# Designing a minibinder for a bacterial DUF4019 domain-containing protein

Target sequence: MALHLILLLANQALGVVPTENVKKPAIETIAVYDGKALVEQLNKPTVEDEWNRLFFPADAFDQVKGIKDPGAYHKQLLKWFAADVQREHERLKAGGPWAVDSFKLGSCKWKEKGTEANALPYWSCYKSKLNLKNEKGEKSLVEIRALINWGTQWYITHLGPIPKS

Starting binder sequence: MTLEEKFDKLLEQAEERLKKAKNHEEAKAIDKEENKKLAAVMEKHGDPNDPEDMELYFEALYEADELLDEAEERLDEEEARQ

Backbone model:
Amino acid sequence: MALHLILLLANQALGVVPTENVKKPAIETIAVYDGKALVEQLNKPTVEDEWNRLFFPADAFDQVKGIKDPGAYHKQLLKWFAADVQREHERLKAGGPWAVDSFKLGSCKWKEKGTEANALPYWSCYKSKLNLKNEKGEKSLVEIRALINWGTQWYITHLGPIPKS
Amino acid sequence: MTLEEKFDKLLEQAEERLKKAKNHEEAKAIDKEENKKLAAVMEKHGDPNDPEDMELYFEALYEADELLDEAEERLDEEEARQ
């Protein structure tokens, strides 16, 4: 049991994308996603750079996206993510600390190669709901707009909608 | 019209068609056709190297998926009443 988890984690750390059975094993791992790492970051007194580990890794992104400049695209997504984390932190800080009350997985679709300008297929889960509760019993909601897998790990690519120009 | 407005207009049309779909086969055919229209708009008017354009396209695809899911839920409910 622990050895299998260690091997899966090592594969993701090296940027290896599973090419076999990726669809089934990846979707089974979403069952353990609970949003606690995000809430931990939102509960900190200030927004710190450690939140970037929640975001889809740059090296993996380069392999998954089949566009001309995936690095520039990743940087823009990360910039939007950072802004969204700051917004949610500002909104939530007065009522903190917050705990995960429930996590409701959104709509998950297997995205075949080429359907989203992707060079490799992946699961994409849209509009997952992270329900929060504080010690006073007050409730709040954080929507995780897009979760995408890399191997058996799940990462945020959007916390909220893109900013309108 | 902006790229976003072009996508929004197609999604409005897709919603109208999906609300009138008579069965799951028709709903899925409408979805497939509307996804092709979204892709054509992106190809003609979008820049796949512009993150804003790409994310507008992805949001439109996700919204189309939600419209299909809603139509199929309605059809399931109607079939259960028969």
């Amino acid at each position: 049991m622990a050895l299998h988890l260690i091997l899966l984690l090592a594969n993701q750390a090296l940027g290896v994308v599973p090419t076999e059975n990726v669809k089934k094993p990846a979707i089974e791992t979403i069952a353990v996603y609970d949003g606690k790492a995000l809430v931990e970051q939102l509960n900190k007194p200030t927004v710190e750079d450690e939140w970037n580990r929640l975001f889809f890794p740059a090296d993996a992104f380069d392999q998954v996206k089949g566009i001309k400049d995936p690095g520039a695209y990743h940087k823009q997504l990360l910039k939007w993510f950072a802004a969204d984390v700051q917004r949610e932190h500002e909104r939530l800080k007065a009522g903190g600390p917050w705990a995960v009350d429930s996590f409701k997985l959104g709509s998950c679709k297997w995205k075949e190669k080429g359907t989203e300008a992707n060079a490799l297929p992946y699961w994409s889960c849209y509009k997952s709901k992270l329900n929060l509760k504080n010690e006073k019993g007050e409730k709040s909601l954080v929507e995780i707009r897009a979760l995408i897998n890399w191997g058996t790990q799940w990462y945020i690519t959007h916390l909220g909608p893109i900013p309108k120009s | 019209m902006t790229l976003e407005e072009k996508f929004d207009k197609l999604l409005e049309q897709a919603e109208e068609r999906l609300k009138k779909a008579k069965n799951h086969e028709e709903a899925k055919a409408i979805d497939k056709e509307e996804n092709k229209k979204l892709a054509a708009v992106m190809e003609k008017h979008g820049d796949p190297n512009d993150p804003e354009d790409m994310e507008l396209y992805f949001e439109a695809l996700y919204e189309a998926d939600e419209l299909l899911d809603e139509a199929e839920e309605r059809l399931d409910e109607e079939e259960a009443r028969q």

Nothing here was measured: both the structures and the effects on binding came from computational prediction.

## Trial 1

Combining p.Asn49Gln, in a binder loop, with p.Glu59Arg, in binder helix 3, was predicted to weaken binding. Asn49 had hydrogen-bonded to the backbone of target Lys68, while Glu59 had formed a salt bridge with target Arg145. The mutant could not be placed reliably on the target. Repulsion between the two arginines was a plausible cause, and the starting design remained the parent sequence.

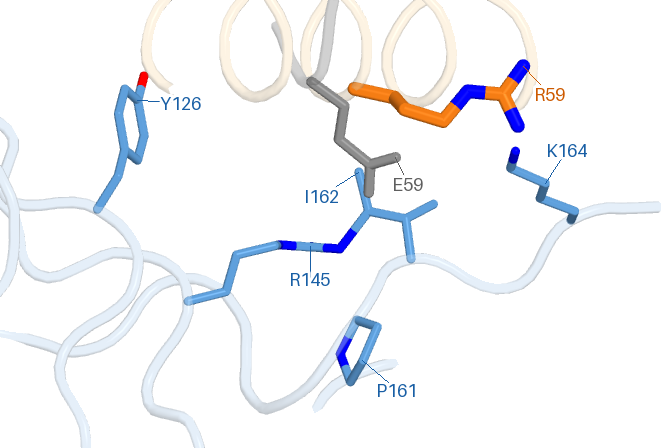
Binder p.Glu59Arg near target Arg145 and Ile162, with the old side chain in gray, the new one in orange and target residues in blue. Here and below, any dashes link polar atoms that lie close in one sampled model; a bond that most other predictions lack is treated as absent in the text.

## Trial 2

With p.Asn49Asp and p.Phe58Tyr, predicted binding was essentially unchanged. Binder Asp49 traded the backbone hydrogen bond to target Lys68 for a salt bridge. In helix 3, Tyr58 kept the phenylalanine's contacts with target Lys65, Tyr73 and Glu116, adding hydrogen bonds to Lys65 and the Glu116 backbone. These extra polar bonds brought no clear benefit, and neither mutation was kept.

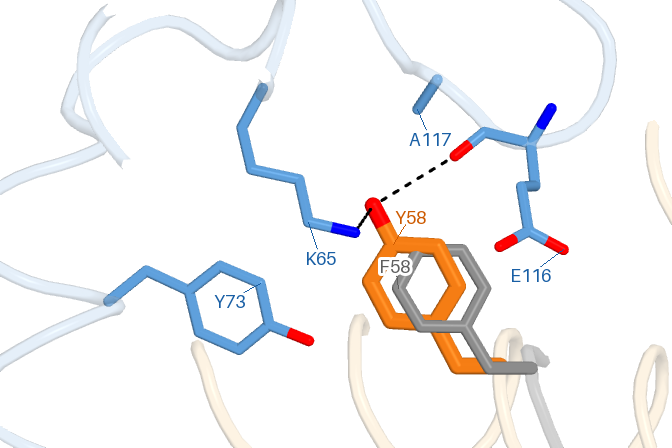
Binder p.Phe58Tyr beside target Lys65, Tyr73 and Glu116.

## Trial 3

Predicted affinity decreased with p.Pro51Ser, p.Phe58Ala, p.Glu59Trp and p.Glu66Asp, all in helix 3. Binder Pro51 and Phe58 had both rested against target Tyr73, and Glu59 and Glu66 had paired with target Arg145 and Lys127. No dependable complex emerged. Reduced nonpolar contact or disrupted charge pairing could each have contributed, and the set was discarded.

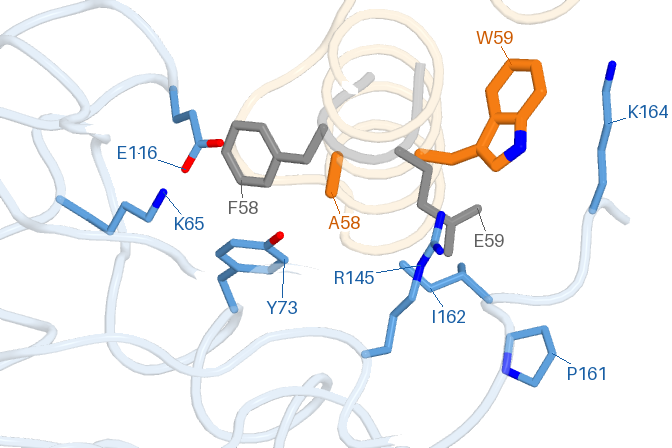
Binder p.Glu59Trp and p.Phe58Ala near target Tyr73, Glu116 and Arg145.

## Trial 4

The helix 3 pair p.Met54Leu and p.Asp69Glu was predicted to be harmless. Binder Leu54 still met target Tyr73 and also reached Ile67, while Glu69 exchanged a salt bridge with target Lys109 for a hydrogen bond to Ser107. Both conservative substitutions seemed to be accommodated, but without a clear gain the parent sequence stood.

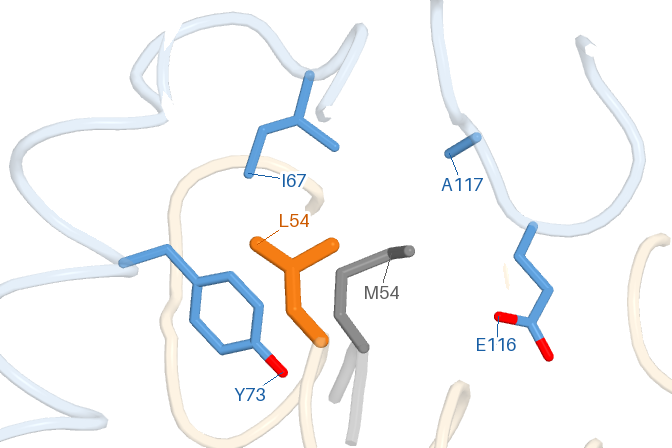
Binder p.Met54Leu beside target Ile67 and Tyr73.

## Trial 5

Together, p.Glu4Ala in helix 1, p.Pro48Gln in the loop, and p.Glu55Lys and p.Phe58Tyr in helix 3 reduced predicted binding. Binder Glu4 had paired with target Lys164, Pro48 had grazed target Ile67, and Glu55 had hydrogen-bonded to target Tyr73 and His158. The mutant's position was uncertain, and it was dropped. Since Tyr58 had been tolerated in trial 2, suspicion fell on the other mutations, particularly the charge reversal.

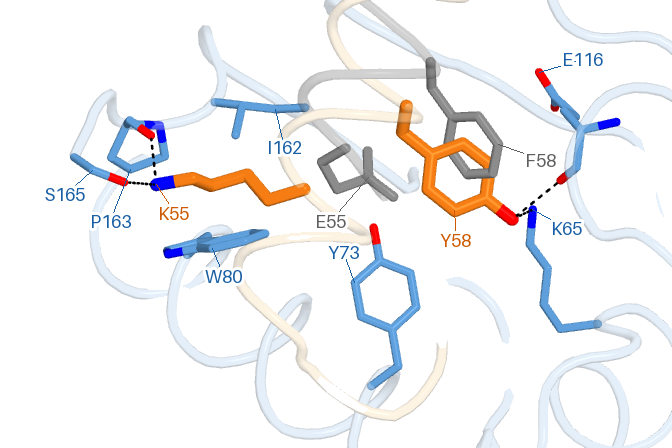
Binder p.Glu55Lys and p.Phe58Tyr near target Tyr73, Trp80 and Glu116.

## Trial 6

Introducing p.Asp65Trp and p.Asp69Tyr into helix 3 was predicted to be harmful. These binder aspartates had formed salt bridges with target Lys111 and Lys109, respectively, on a strand. No reliable binding arrangement was found, and the pair was rejected. Bulky aromatic rings may have suited this lysine-bearing surface less well than small polar groups.

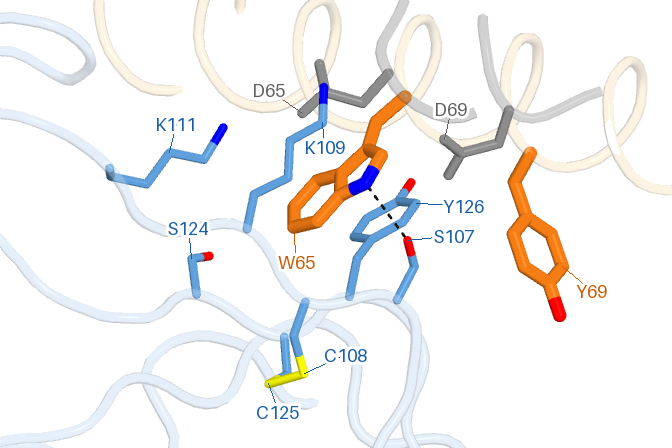
Binder p.Asp65Trp and p.Asp69Tyr near target Ser107, Lys109 and Lys111.

## Trial 7

With p.Glu55Lys and p.Glu78Gln, both in helix 3, predicted affinity decreased sharply. Binder Glu78 had made no consistent contact, whereas Glu55 had nestled among target Tyr73, Leu77, Trp80, His158 and Ile162. The complex could not be modelled with confidence, so Lys55 was the likelier culprit: it was longer, positively charged and unable to accept hydrogen bonds. Neither mutation was retained.

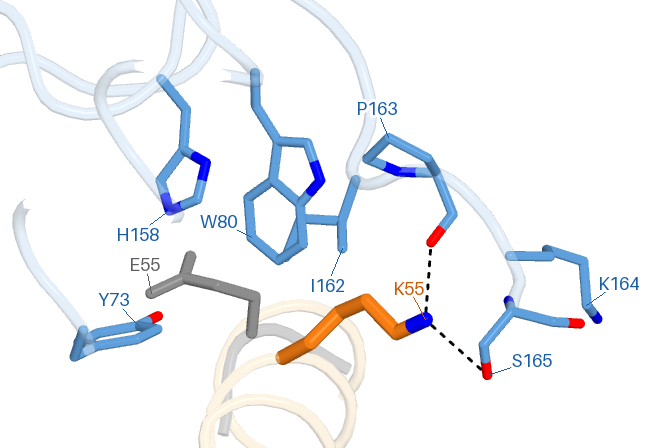
Binder p.Glu55Lys among target Tyr73, Trp80, His158 and Ile162.

## Trial 8

The helix 3 mutations p.Glu52Asn, p.Glu55Val, p.Tyr62Phe and p.Glu66Gln were predicted to weaken binding. Binder Glu52 had leaned on target Trp80, and Tyr62 had hydrogen-bonded to target Ser124. Phe62 lacked the hydroxyl for that bond, Val55 had no polar group, and Gln66 had no charge to pair with target Lys127. Without a trustworthy complex, these possible causes could not be separated, and the parent sequence stayed.

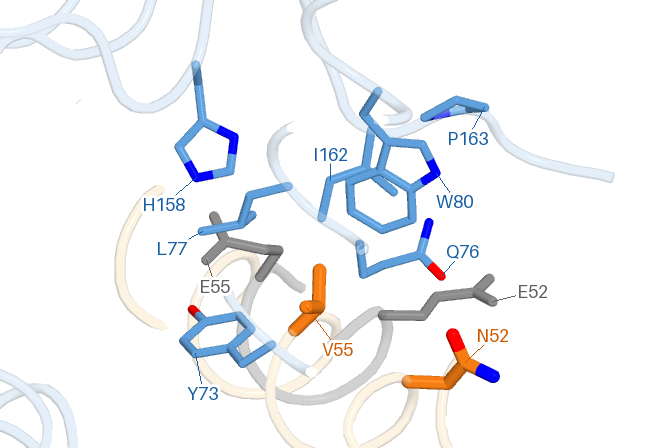
Binder p.Glu55Val and p.Glu52Asn near target Tyr73, Trp80 and His158.

## Trial 9

Predicted binding was greatly improved by p.Asn49Asp with p.Tyr62Asn. Binder Asp49 only brushed target Lys68. Asn62 gave up the tyrosine's contacts with target Glu116 and Ser124, stayed against Tyr126 and hydrogen-bonded to Lys111, while binder Glu63 also met Tyr126. Because Asp49 had been part of a neutral pair in trial 2, the change at 62 was the likelier contributor, perhaps by letting helix 3 settle better against the target strands. Both mutations entered the parent sequence.

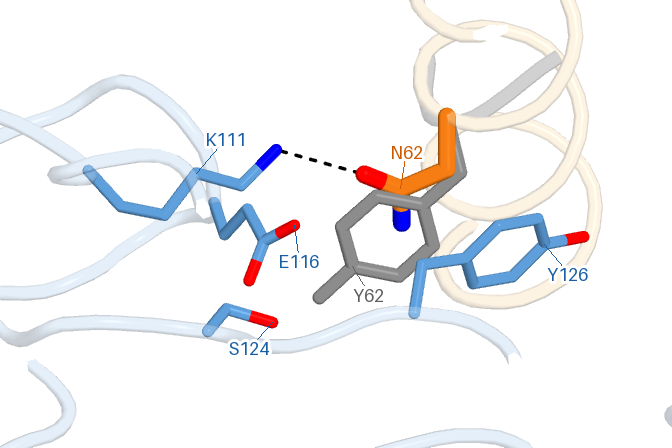
Binder p.Tyr62Asn near target Lys111, Glu116, Ser124 and Tyr126.

## Trial 10

In helix 3, p.Pro51Met, p.Tyr57His, p.Asn62Phe and p.Asp65Asn were together predicted to strengthen binding. Binder Met51 added target Ala72 to the proline's contacts with Tyr73 and Gln76, and His57 skimmed the target loop at Thr115 and Glu116, where Tyr57 had made no lasting contact. Phe62 lost the bond to target Lys111 but lay against Tyr126, Lys127 and Arg145. Asn65 gave up its predecessor's Lys111 salt bridge and sat against target Lys109 and Tyr126.

The binder also shifted, bringing Asp31, Asn35 and Ala39 of helix 2 onto target Lys109, Lys111 and Thr115, respectively. This broader footprint may have explained the gain, and all four mutations were carried forward.

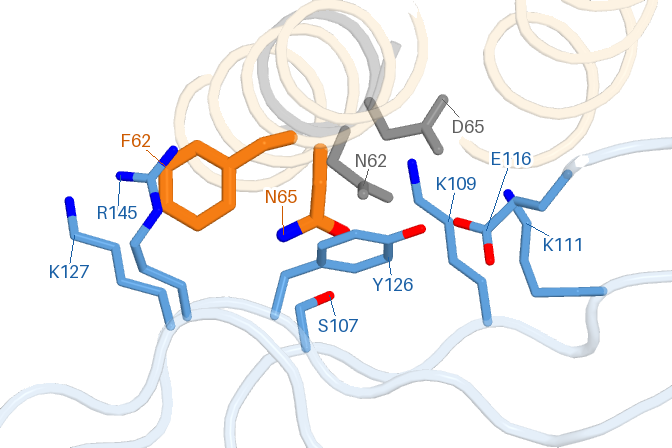
Binder p.Asn62Phe and p.Asp65Asn near target Lys109, Lys111, Tyr126 and Arg145.

## Trial 11

The mutations p.Met54Leu and p.Glu55Asn left predicted affinity about the same. Binder Leu54 kept target Tyr73 and swapped Ala117 for Ile67. Asn55 lost the glutamate's hydrogen bonds to target Tyr73 and His158 but remained against Trp80 and Ile162. Those bonds, and the negative charge, therefore seemed dispensable in this background. The pair was not adopted.

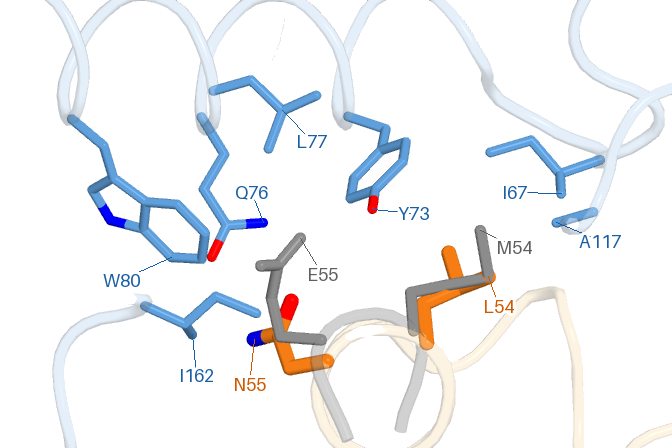
Binder p.Glu55Asn and p.Met54Leu near target Ile67, Tyr73, Trp80 and Ile162.

## Trial 12

Pairing p.Asp31Ile in helix 2 with p.Phe58Leu was predicted to be very harmful. Binder Ile31 could not replace the salt bridge to target Lys109, and Leu58 met only target Glu116, where Phe58 had covered Tyr126, Arg145, Ala146 and His158. Binder Asn35 and Ala39 also lost their contacts, suggesting that helix 2 had loosened its hold. Both mutations were rejected.

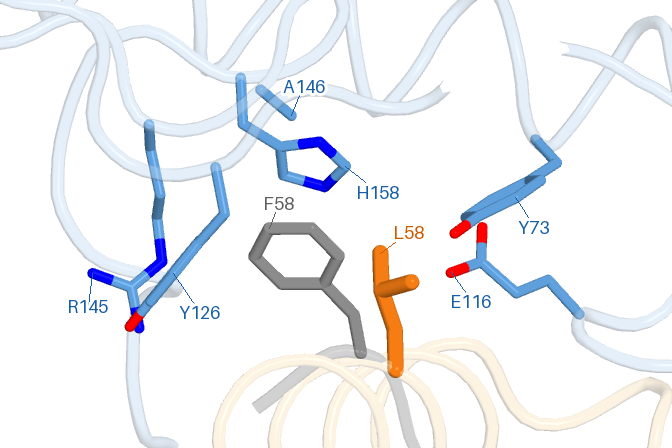
Binder p.Phe58Leu near target Glu116, Tyr126, Arg145 and His158.

## Trial 13

Predicted binding was reduced by p.Lys32Arg in helix 2 and p.Glu66Gln in helix 3. Binder Lys32 had lightly touched target Glu112, whereas Arg32 found no stable partner. Gln66 replaced the salt bridge to target Lys127 with a hydrogen bond. Losing that charge attraction was the more evident explanation, and the parent sequence was retained.

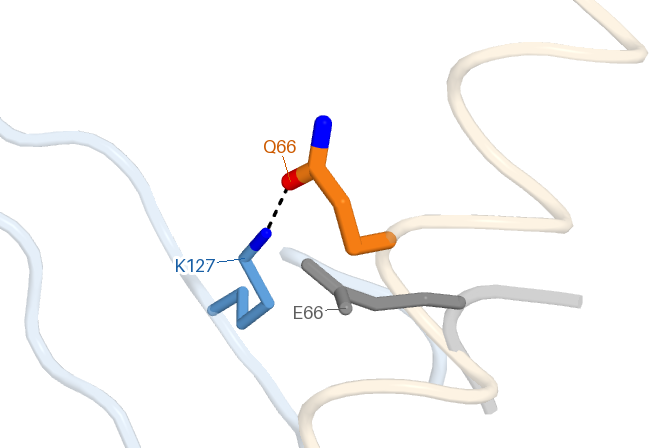
Binder p.Glu66Gln beside target Lys127.

## Trial 14

With p.Leu61Val, p.Phe62Leu, p.Glu66Ala and p.Leu68Arg in helix 3, predicted affinity decreased. Binder Val61 met target Tyr126 instead of Glu116, Leu62 no longer reached target Arg145, and Ala66 lost target Lys127. Arg68 put a positive charge near target Lys109, which the leucine had only grazed. Poorer packing and less favorable charges may both have mattered, and the set was discarded.

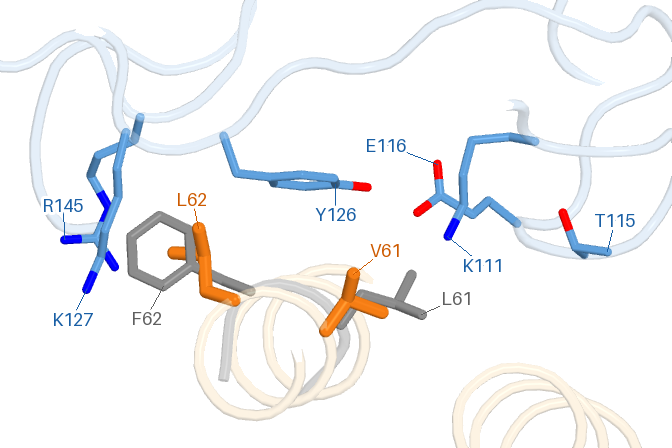
Binder p.Phe62Leu and p.Leu61Val near target Glu116, Tyr126 and Arg145.

## Trial 15

The combination of p.Lys36Asn, p.Asp49Asn, p.Leu61Tyr and p.Glu66Tyr was predicted to weaken binding substantially. Binder position 36, in helix 2, stayed out of steady contact, and Asn49 lost the backbone hydrogen bond that Asp49 now made to target Lys68. Tyr61 gained a bond to the backbone of target Thr115, but Tyr66 scarcely reached target Lys127, and binder Asn35 released target Lys111. The lost polar pairings apparently outweighed the gain, and nothing was kept.

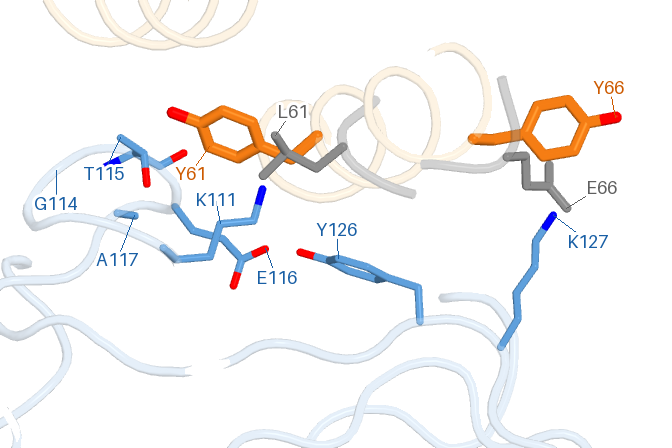
Binder p.Leu61Tyr and p.Glu66Tyr near target Thr115, Glu116 and Lys127.

## Trial 16

Together, p.Glu55Asn and p.Phe58Gln were predicted to be helpful. Binder Asn55 hydrogen-bonded to target Gln76 instead of Tyr73 and His158. Gln58 left the target strands to hydrogen-bond with Glu116 and rest against Ile162, while binder Phe62 spread onto target Ala146, His158 and Ile162. Glutamine may thus have supplied a polar partner for the loop while leaving room for the neighboring ring, although it was never tested alone. Both mutations joined the parent sequence.

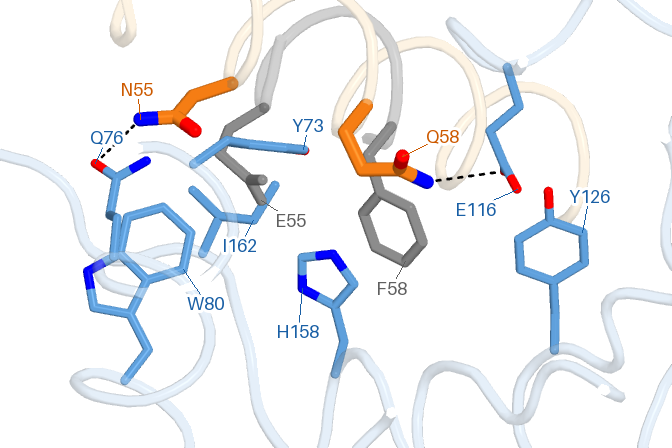
Binder p.Glu55Asn and p.Phe58Gln near target Gln76, Trp80, Glu116 and Ile162.

## Trial 17

Predicted affinity decreased markedly with p.Lys32Arg, p.Met51Asp, p.Gln58Ser and p.Glu59Asp. Binder Arg32 lost the salt bridge that Lys32 now made with target Glu112, Asp51 gave up target Ala72 and Tyr73, and Ser58 no longer bonded to target Glu116. Asp59 kept target Arg145 and added Lys164, but this evidently did not compensate for the losses, which extended to binder Asp31 and Ala39. The set was rejected.

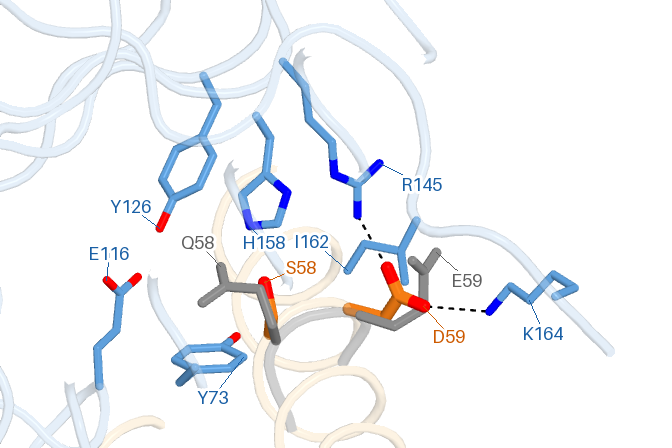
Binder p.Gln58Ser and p.Glu59Asp near target Glu116, Arg145 and Lys164.

## The final design

The best design came from trial 16 and carried p.Asn49Asp, p.Pro51Met, p.Glu55Asn, p.Tyr57His, p.Phe58Gln, p.Tyr62Phe and p.Asp65Asn. Its interface was confidently modelled, and its predicted binding was far stronger than that of the starting design.

Final binder sequence: MTLEEKFDKLLEQAEERLKKAKNHEEAKAIDKEENKKLAAVMEKHGDPDDMEDMNLHQEALFEANELLDEAEERLDEEEARQ

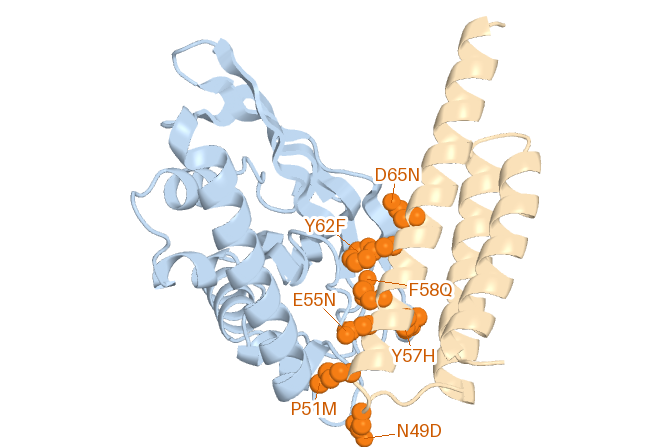
The final complex, with the target in pale blue, the binder in pale orange and side chains that differ from the start as orange spheres.

## What the target wanted from a binder

The predictions favored an interface carried by binder helix 3, though mutations always came in groups and individual preferences remained inferences. Nonpolar Met51 and Met54 covered the region around target Tyr73. Amides suited positions 55, 58 and 65, hydrogen-bonding to target Gln76, Glu116, and Ser107 and Lys109, respectively. Phe62 spanned target Tyr126, Arg145, Ala146, His158 and Ile162, but its value seemed to depend on its neighbors, since asparagine had served well there earlier.

The predictions also favored glutamates at binder positions 59 and 66, facing target Arg145 and Lys127; every variant that replaced either fared worse. Helix 2 added support, with Asp31, Lys32 and Asn35 meeting target Lys109, Glu112 and Lys111.

Disfavored designs included those with positive charges at binder positions 55, 59 or 68, bulky aromatics at 65 and 69, aspartate at 51, or alanine, serine or leucine at 58. Extra polar bonds did not guarantee better predicted binding, especially when the contacts of helix 2 were lost.